User: What chemical problem does this site on the response regulatory domain of Pseudomonas aeruginosa PilR pose for an antibody Fv?

Target: KALIVDDEPDIRELLEITLGRMKLDTRSARNVKEARELLAREPFDLCLTDMRLPDGSGLDLVQYIQQRHPQTPVAMITAYGSLDTAIQALKAGAFDFLTKPVDLGRLRELVATAL

Starting Fv: VH: DVQLQESGPSLVKPSQTLSLTCSVTGDHVVAMNVSWIRKFPGNRLEYMGYVNMPAEPVYNPSLKSRISITRDTSKNQYYLDLNSVTTEDTATYYCANLFSTYWGQGTLVTVSA VL: DIVLTQSPATLSVTPGNSVSLSCRASQSENIYHHWYQQKSHESPRLLIKYDMELTSGIPSRFSGSGSGTDFTLSINSVETEDFGMYFCQQPRQYDVTFGGGTKLEIK

The two are predicted to dock like this:
């Protein structure tokens, strides 16, 4: 089961379809608050979160997951894949990151690594 | 349940700036981002660009030097400015969401002296 | 840039017959394709998303298929309301592109 956190509905649908075809159940959140509520309610085997969310940073969510749900691997999806952005995600505890535009091959490799 | 509507002038003179507005109404519109797409005479579609809120807009490289796409979240409006137009910019202009599942009705803009 | 090449440019068909419209991508199979219909004086209408997902409200006579760089929109038993332009799209963020279109017309 995977948690998808992104405020853009088209990106959420892209990820839901792709992960569903990989036989993963998905839950989606539009912001940090919804993501925290879902994490408190049920366990997840993977979390994919956008860097920028309407009510906070994806980095804050990564830190929350590392503190409260340390067995849930988290990867960051960023609109701009700079070295600084990648370092920030990894320092916060993400196991990997993915840049937009989403490359399906890279996404599939990332998911396979987390499982 | 989501509606998009383009508005703006139907006639623009060469060398001027074409300015259009997309108004968005319906469910869940606050989180939605908007793309601009145009259809030339002869039925060719061209993706012009996309607002990536709260980040910077993303433009078709062929238009990058003269295009600006902006958003006013308080009004749920998106704006297209295309500078230095020529007759080759005559087209029907559409706004749509990122993957174009919802489209506006389109507005024909003619560039003519 | 991903170039989508649609063929044929024009396809004439008698209502009741079935047709297939082609869309060929210039690059690898790591992208999805969407299919749109545009009738005269109307906005484009999404028919098929993510290669093969039929959009809600679209008749089941429409279907999508393909793999690699070759993708097909099929219409079983064409009806008179189906005539118009058909476009394929690859919806990769930041470099979304459309095919040149196929005009479906009555024979």
């Amino acid at each position: 089961k995977a948690l998808i956190v992104d405020d853009e509905p088209d990106i959420r649908e892209l990820l839901e379809i792709t992960l569903g075809r990989m036989k993963l159940d998905t839950r989606s959140a539009r912001n940090v608050k919804e993501a925290r509520e879902l994490l408190a309610r049920e366990p997840f085997d993977l979390c994919l979160t956008d860097m920028r969310l309407p009510d906070g940073s994806g980095l804050d969510l990564v830190q929350y997951i590392q503190q409260r749900h340390p067995q849930t691997p988290v990867a960051m999806i960023t609109a701009y894949g700079s070295l600084d952005t990648a370092i920030q995600a990894l320092k916060a505890g993400a196991f990997d990151f993915l840049t937009k535009p989403v490359d399906l091959g890279r996404l599939r490799e990332l998911v396979a690594t987390a499982l | 349940d989501v509606q998009l509507q383009e508005s703006g002038p139907s006639l623009v003179k060469p060398s001027q700036t074409l300015s259009l507005t997309c108004s968005v109404t319906g469910d869940h519109v606050v989180a939605m981002n908007v793309s601009w797409i145009r259809k030339f005479p002869g039925n060719r579609l061209e993706y012009m660009g996309y607002v990536n809120m709260p980040a910077e807009p993303v433009y078709n490289p062929s238009l990058k030097s003269r295009i600006s796409i902006t958003r006013d979240t308080s009004k749920n409006q998106y704006y297209l400015d295309l500078n230095s137009v020529t007759t080759e910019d005559t087209a029907t202009y559409y706004c749509a969401n990122l993957f174009s599942t919802y489209w506006g009705q389109g507005t024909l803009v003619t560039v003519s002296a | 840039d991903i170039v989508l090449t649609q063929s044929p440019a024009t396809l004439s068909v008698t209502p009741g017959n079935s047709v297939s419209l082609s869309c060929r991508a210039s690059q690898s199979e790591n992208i999805y394709h969407h299919w749109y219909q545009q009738k005269s004086h109307e906005s484009p209408r999404l028919l098929i998303k993510y290669d093969m997902e039929l959009t809600s409200g679209i008749p089941s006579r429409f279907s999508g298929s393909g793999s690699g760089t070759d993708f097909t929109l099929s219409i079983n038993s064409v009806e008179t309301e189906d005539f118009g332009m058909y476009f394929c799209q690859q919806p990769r963020q930041y470099d979304v592109t459309f095919g040149g279109g196929t005009k479906l017309e009555i024979k």

Reply: The target sets acidic D7, E8, D10 and E13 beside hydrophobic L14, I17 and L104 and basic R21 and R108. A binder must cover the greasy surface without burying charges unpartnered. All structures and binding outcomes here are computed, not measured. HC and LC mark the binder's heavy and light chains, each numbered sequentially.

User: Rate the first step, HC N33->Y with HC F99->T, as positive, negative or null for affinity.

Reply: Strongly positive, by prediction. HC N33 hydrogen-bonds to target E8, whereas the longer tyrosine reaches D7, and HC N52 takes up E8. HC T99 gives up phenylalanine's backbone bond to target D10 but packs against both P9 and D10. Neither replacement can be credited alone, and both enter the parent sequence.

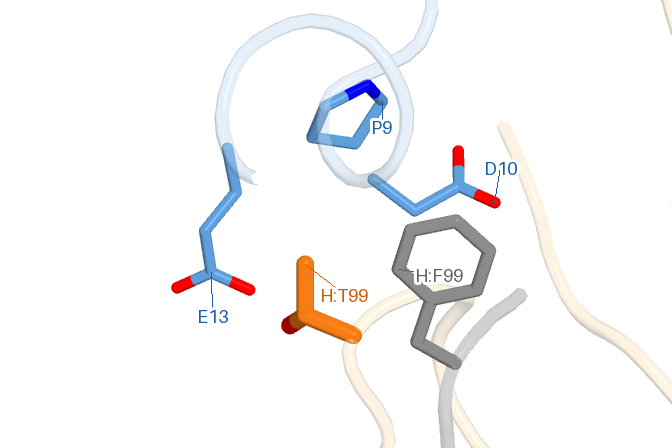
HC F99->T near target P9, D10 and E13, with the old binder overlaid on the new pose: old side chain gray, new orange, target blue. Dashes in these pictures mark polar contacts in a single prediction; only those that persist from model to model count as bonds in the text.

User: How does LC E29->I stack up against the parent sequence?

Reply: Far behind in predicted binding. The glutamate only grazes target D103, yet isoleucine leaves no reliably modelled complex. So faint a contact does not explain the loss.

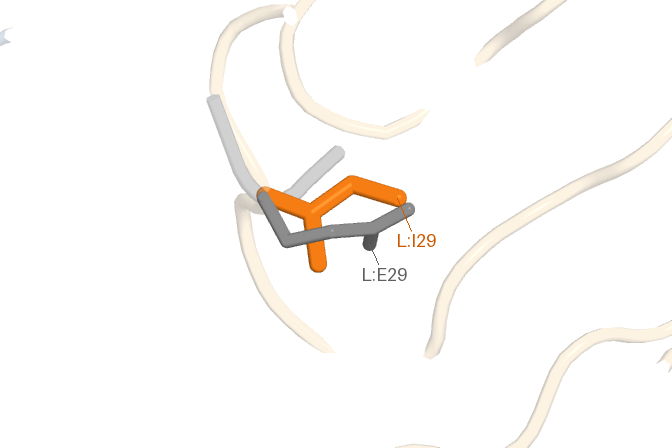
LC E29->I, with no target residue close enough to draw.

User: Is the interaction likely to be reinforced by HC L98->Y?

Reply: No, likely badly undermined. Tyrosine lies against target D10 as leucine does, but HC N52 stops packing on target E8, and HC T99 on P9. The larger ring may crowd its neighbors.

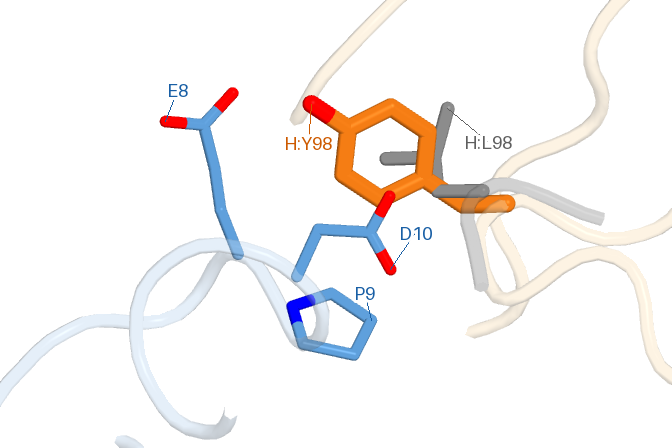
HC L98->Y beside target E8, P9 and D10.

User: Is LC M52->I with LC E53->Y a downgrade?

Reply: Yes, a steep predicted downgrade. Isoleucine retains little of methionine's contact with target R21. Tyrosine still covers I17 but cannot form glutamate's salt bridge to R21. LC D51 pairs with that arginine instead, apparently not enough, and LC Y50 loses its hydrogen bond to target E13.

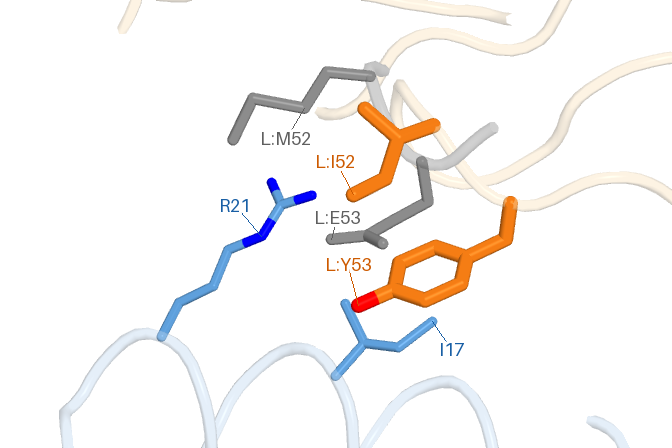
LC M52->I and E53->Y near target I17 and R21.

User: Tell me what LC N30->Q does to affinity.

Reply: It raises predicted affinity. Asparagine makes a backbone-to-backbone hydrogen bond with target L104, while glutamine packs against L104 and hydrogen-bonds to R108. Its extra methylene plausibly lets it do both. This replacement joins the parent sequence.

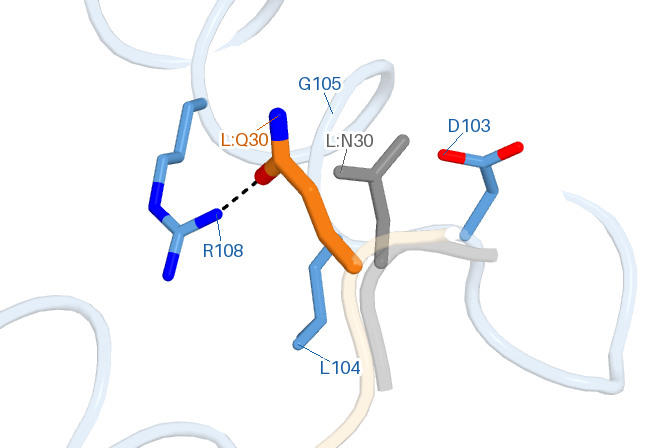
LC N30->Q among target D103, L104, G105 and R108.

User: Does LC P91->S sacrifice binding strength?

Reply: Yes, much of the predicted strength goes, and no dependable pose emerges. The proline has no lasting target contact, so its rigid ring may serve to shape the third LC loop.

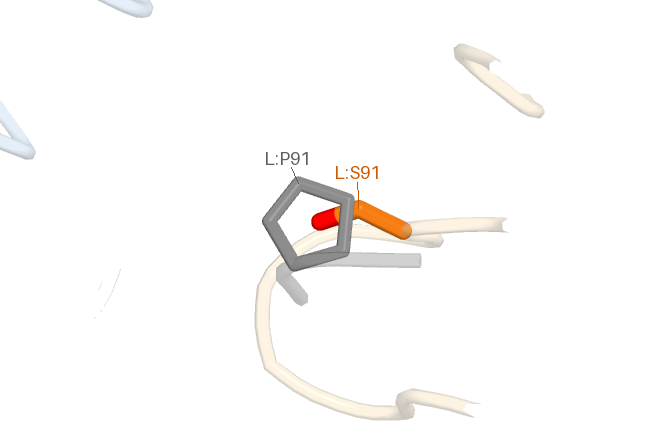
LC P91->S, with no target residue within drawing range.

User: How would you rate LC R92->Y for affinity?

Reply: Strongly negative, most likely. Arginine rests against target P101, while tyrosine only brushes D10, P101 and V102. Across the interface, HC Y33 lets go of target D7, and HC Y50 loses a hydrogen bond to E8.

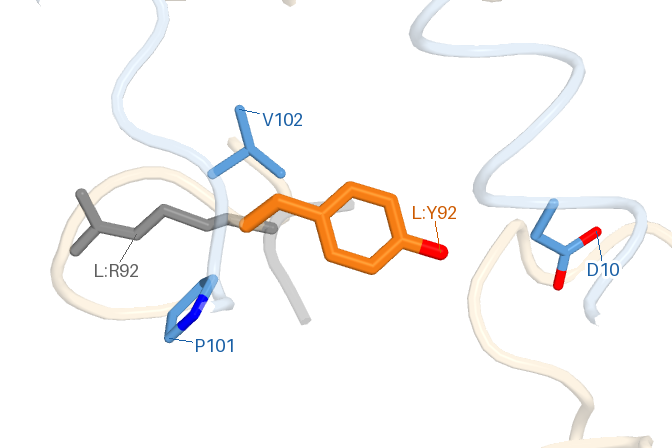
LC R92->Y near target D10, P101 and V102.

User: Where does HC L98->R with LC Y94->R stand against the parent sequence?

Reply: Far behind, with no credible predicted pose. In the parent sequence, the leucine covers target P9 and D10, and the tyrosine covers Y80, K100 and P101. Flexible, charged arginines may fit these surfaces poorly, but this step cannot separate their effects.

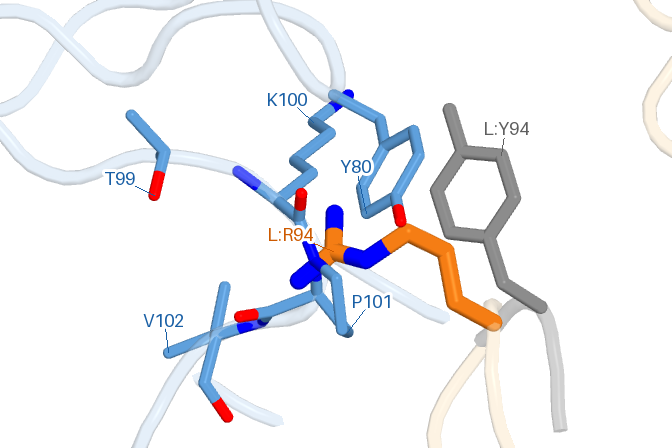
LC Y94->R overlaid on the parent pose, near target Y80, K100 and P101.

User: Would HC A31->N with LC R92->Y reinforce the interaction?

Reply: No, they likely undermine it. Neither residue at HC 31 steadily touches the target. The tyrosine now packs against target I11, L14 and V102 as well as arginine's partner P101, so broader hydrophobic contact does not guarantee better predicted binding.

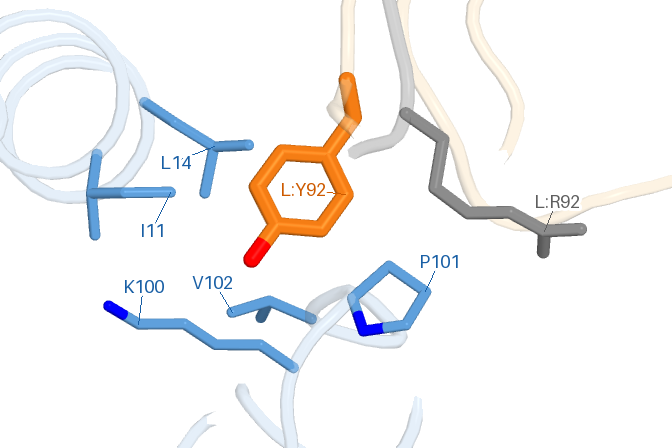
LC R92->Y among target I11, L14, P101 and V102.

User: Should HC E56->D with HC L98->Y be considered a downgrade?

Reply: Yes, a large one in the model. Glutamate skims target R52 and A79, the shorter aspartate only R52. Tyrosine keeps leucine's contact with target P9 but not D10, and HC T99 again slips off P9, consistent with crowding.

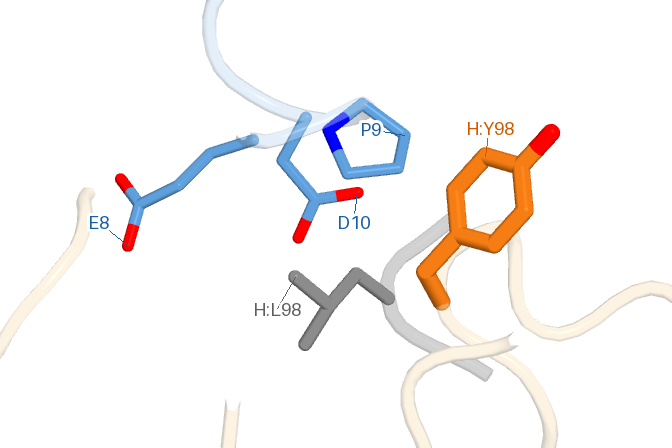
HC L98->Y next to target E8, P9 and D10.

User: What do LC Y94->R and LC V96->K together do to affinity?

Reply: They lower it sharply in the prediction, leaving the pose uncertain. The ring that covers target Y80, K100 and P101 is removed, and lysine replaces a valine with no regular target contact. Two added positive charges may be hard to accommodate so near target K100.

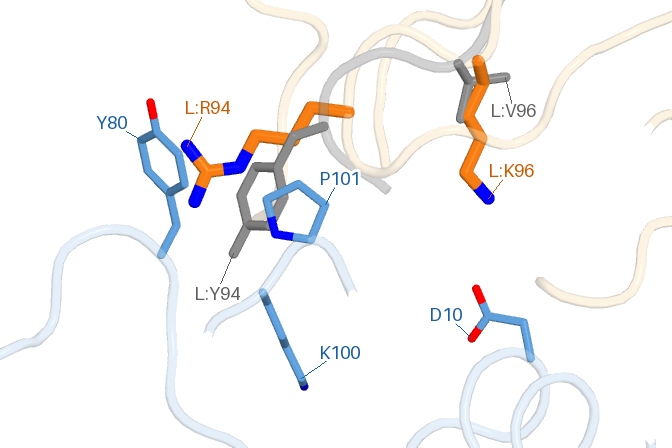
LC Y94->R and V96->K overlaid on the parent pose, near target D10, Y80, K100 and P101.

User: Does HC T101->D cost binding strength?

Reply: Yes, predicted strength falls steeply. Neither side chain holds a target contact, yet HC L98 comes away from target P9 and D10. The added charge may shift the third HC loop.

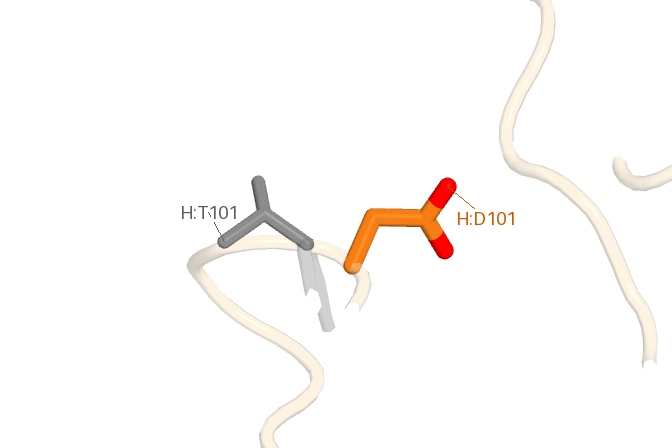
HC T101->D, with no target residue near enough to show.

User: Rate LC R92->Y combined with LC V96->K.

Reply: Negative for affinity, most likely. Tyrosine adds target V102 to arginine's P101 contact, but lysine, replacing the noncontacting valine, only grazes D10 and forms no salt bridge. Between them, LC Q93 loses a hydrogen bond to target E8.

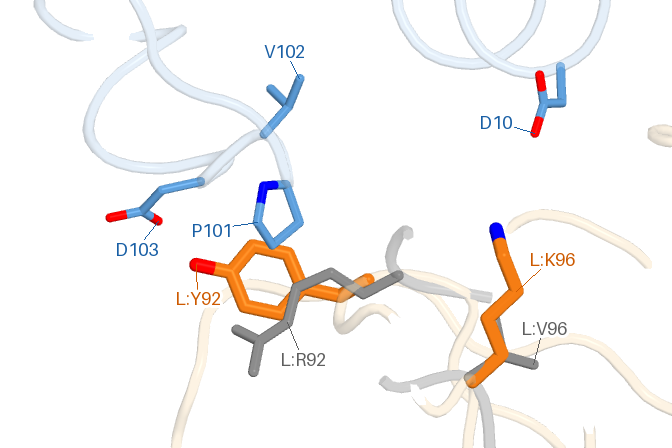
LC R92->Y and V96->K near target D10, P101 and V102.

User: How does HC Y50->A with HC L98->R compare with the parent sequence?

Reply: Far behind in predicted binding, without a trustworthy pose. Alanine cannot supply tyrosine's hydrogen bond to target E8, and arginine replaces the leucine on P9 and D10. Adding positive charge beside these acids does not rescue the pair.

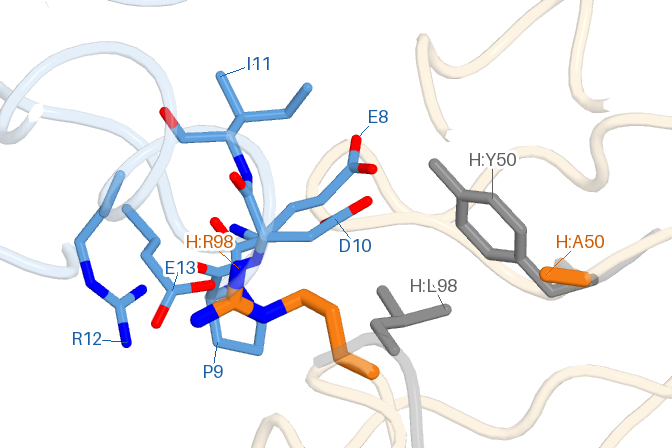
HC Y50->A and L98->R overlaid on the parent pose, near target E8, P9 and D10.

User: Is the interaction likely to be reinforced by HC P54->A with HC L98->I?

Reply: No, likely severely undermined, and the pose is unresolved. The proline scarcely meets target R52 but may stiffen its loop. Isoleucine branches closer to the backbone than leucine and may fit P9 and D10 less well. Either replacement could be responsible.

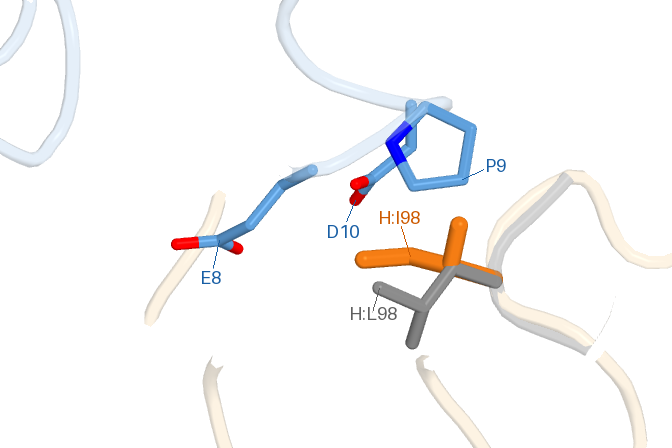
HC L98->I overlaid on the parent pose, beside target E8, P9 and D10.

User: Would you call LC Y32->F with LC Y94->L a downgrade?

Reply: Yes, a major predicted downgrade, with no convincing pose. LC Y32 packs against target L14 and L104 and hydrogen-bonds to T18, and phenylalanine lacks its hydroxyl. Leucine offers Y80, K100 and P101 no flat ring. Their separate costs are unknown.

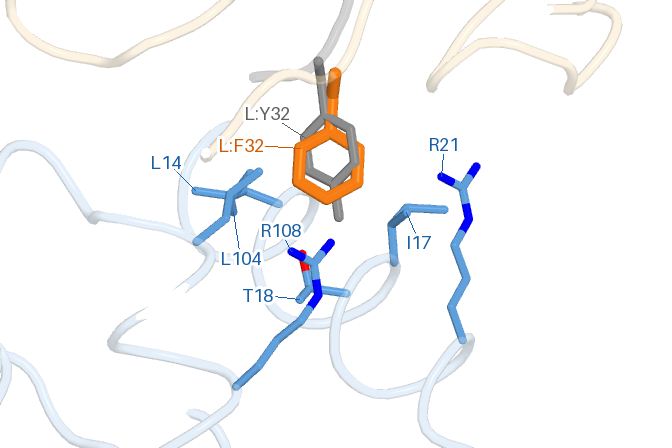
LC Y32->F overlaid on the parent pose, near target L14, T18 and L104.

User: Tell me what LC Y94->R alone does to affinity.

Reply: It lowers predicted affinity greatly, again with no settled pose. This replacement could therefore account for the losses in both earlier pairs containing it. The tyrosine's fit against target Y80, K100 and P101 seems important, and arginine may also repel K100.

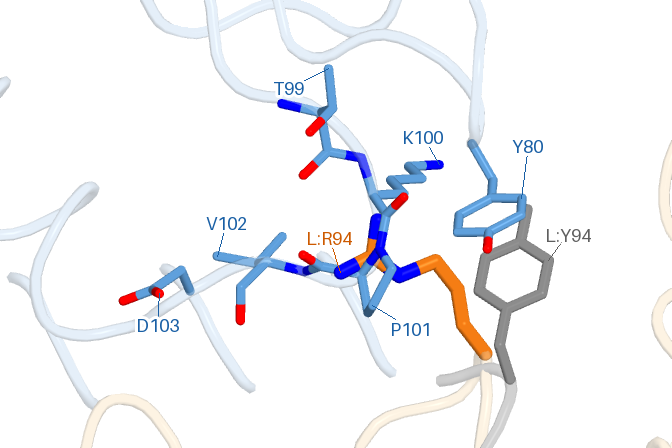
LC Y94->R overlaid on the parent pose, beside target Y80, K100 and P101.

User: Which design comes out best overall?

Reply: The one carrying HC N33->Y, HC F99->T and LC N30->Q. It has a confidently modelled interface and is predicted to bind far better than the start.

Final Fv: VH: DVQLQESGPSLVKPSQTLSLTCSVTGDHVVAMYVSWIRKFPGNRLEYMGYVNMPAEPVYNPSLKSRISITRDTSKNQYYLDLNSVTTEDTATYYCANLTSTYWGQGTLVTVSA VL: DIVLTQSPATLSVTPGNSVSLSCRASQSEQIYHHWYQQKSHESPRLLIKYDMELTSGIPSRFSGSGSGTDFTLSINSVETEDFGMYFCQQPRQYDVTFGGGTKLEIK

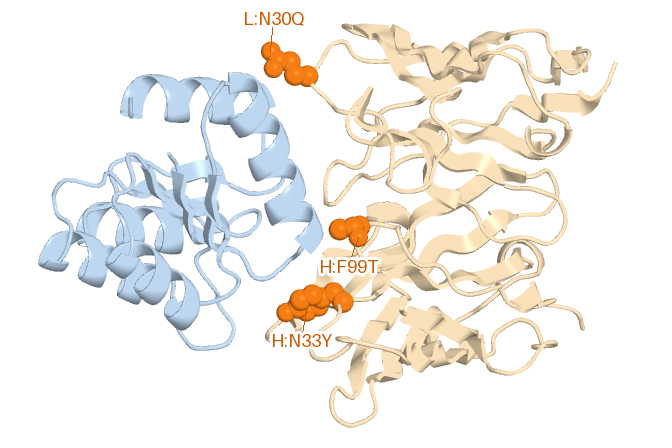
The whole final complex, target pale blue and binder pale orange, with side chains that differ from the start as orange spheres.

User: What does this target want from a binder?

Reply: The predictions favor neutral hydrogen-bonding side chains around target D7 and E8, supplied by HC Y33, Y50 and N52 and LC Q93. Against target P9 and D10, they favor the modestly sized HC L98 and T99.

Along the target's helices, they favor rings with hydroxyls, LC Y32 and Y50, which cover hydrophobic surface while bonding to T18 and E13. LC K49 and E53 pair with target E13 and R21, LC M52 lies along R21, and LC Q30 spans L104 and R108. Around target P101, the preferred residues are LC R92 and the aromatic LC Y94.

The predictions disfavor tyrosine at HC 98 or LC 92, and arginine at LC 94. They also argue for keeping LC E29, LC P91 and HC T101, whose replacements are costly even though these residues hardly touch the target.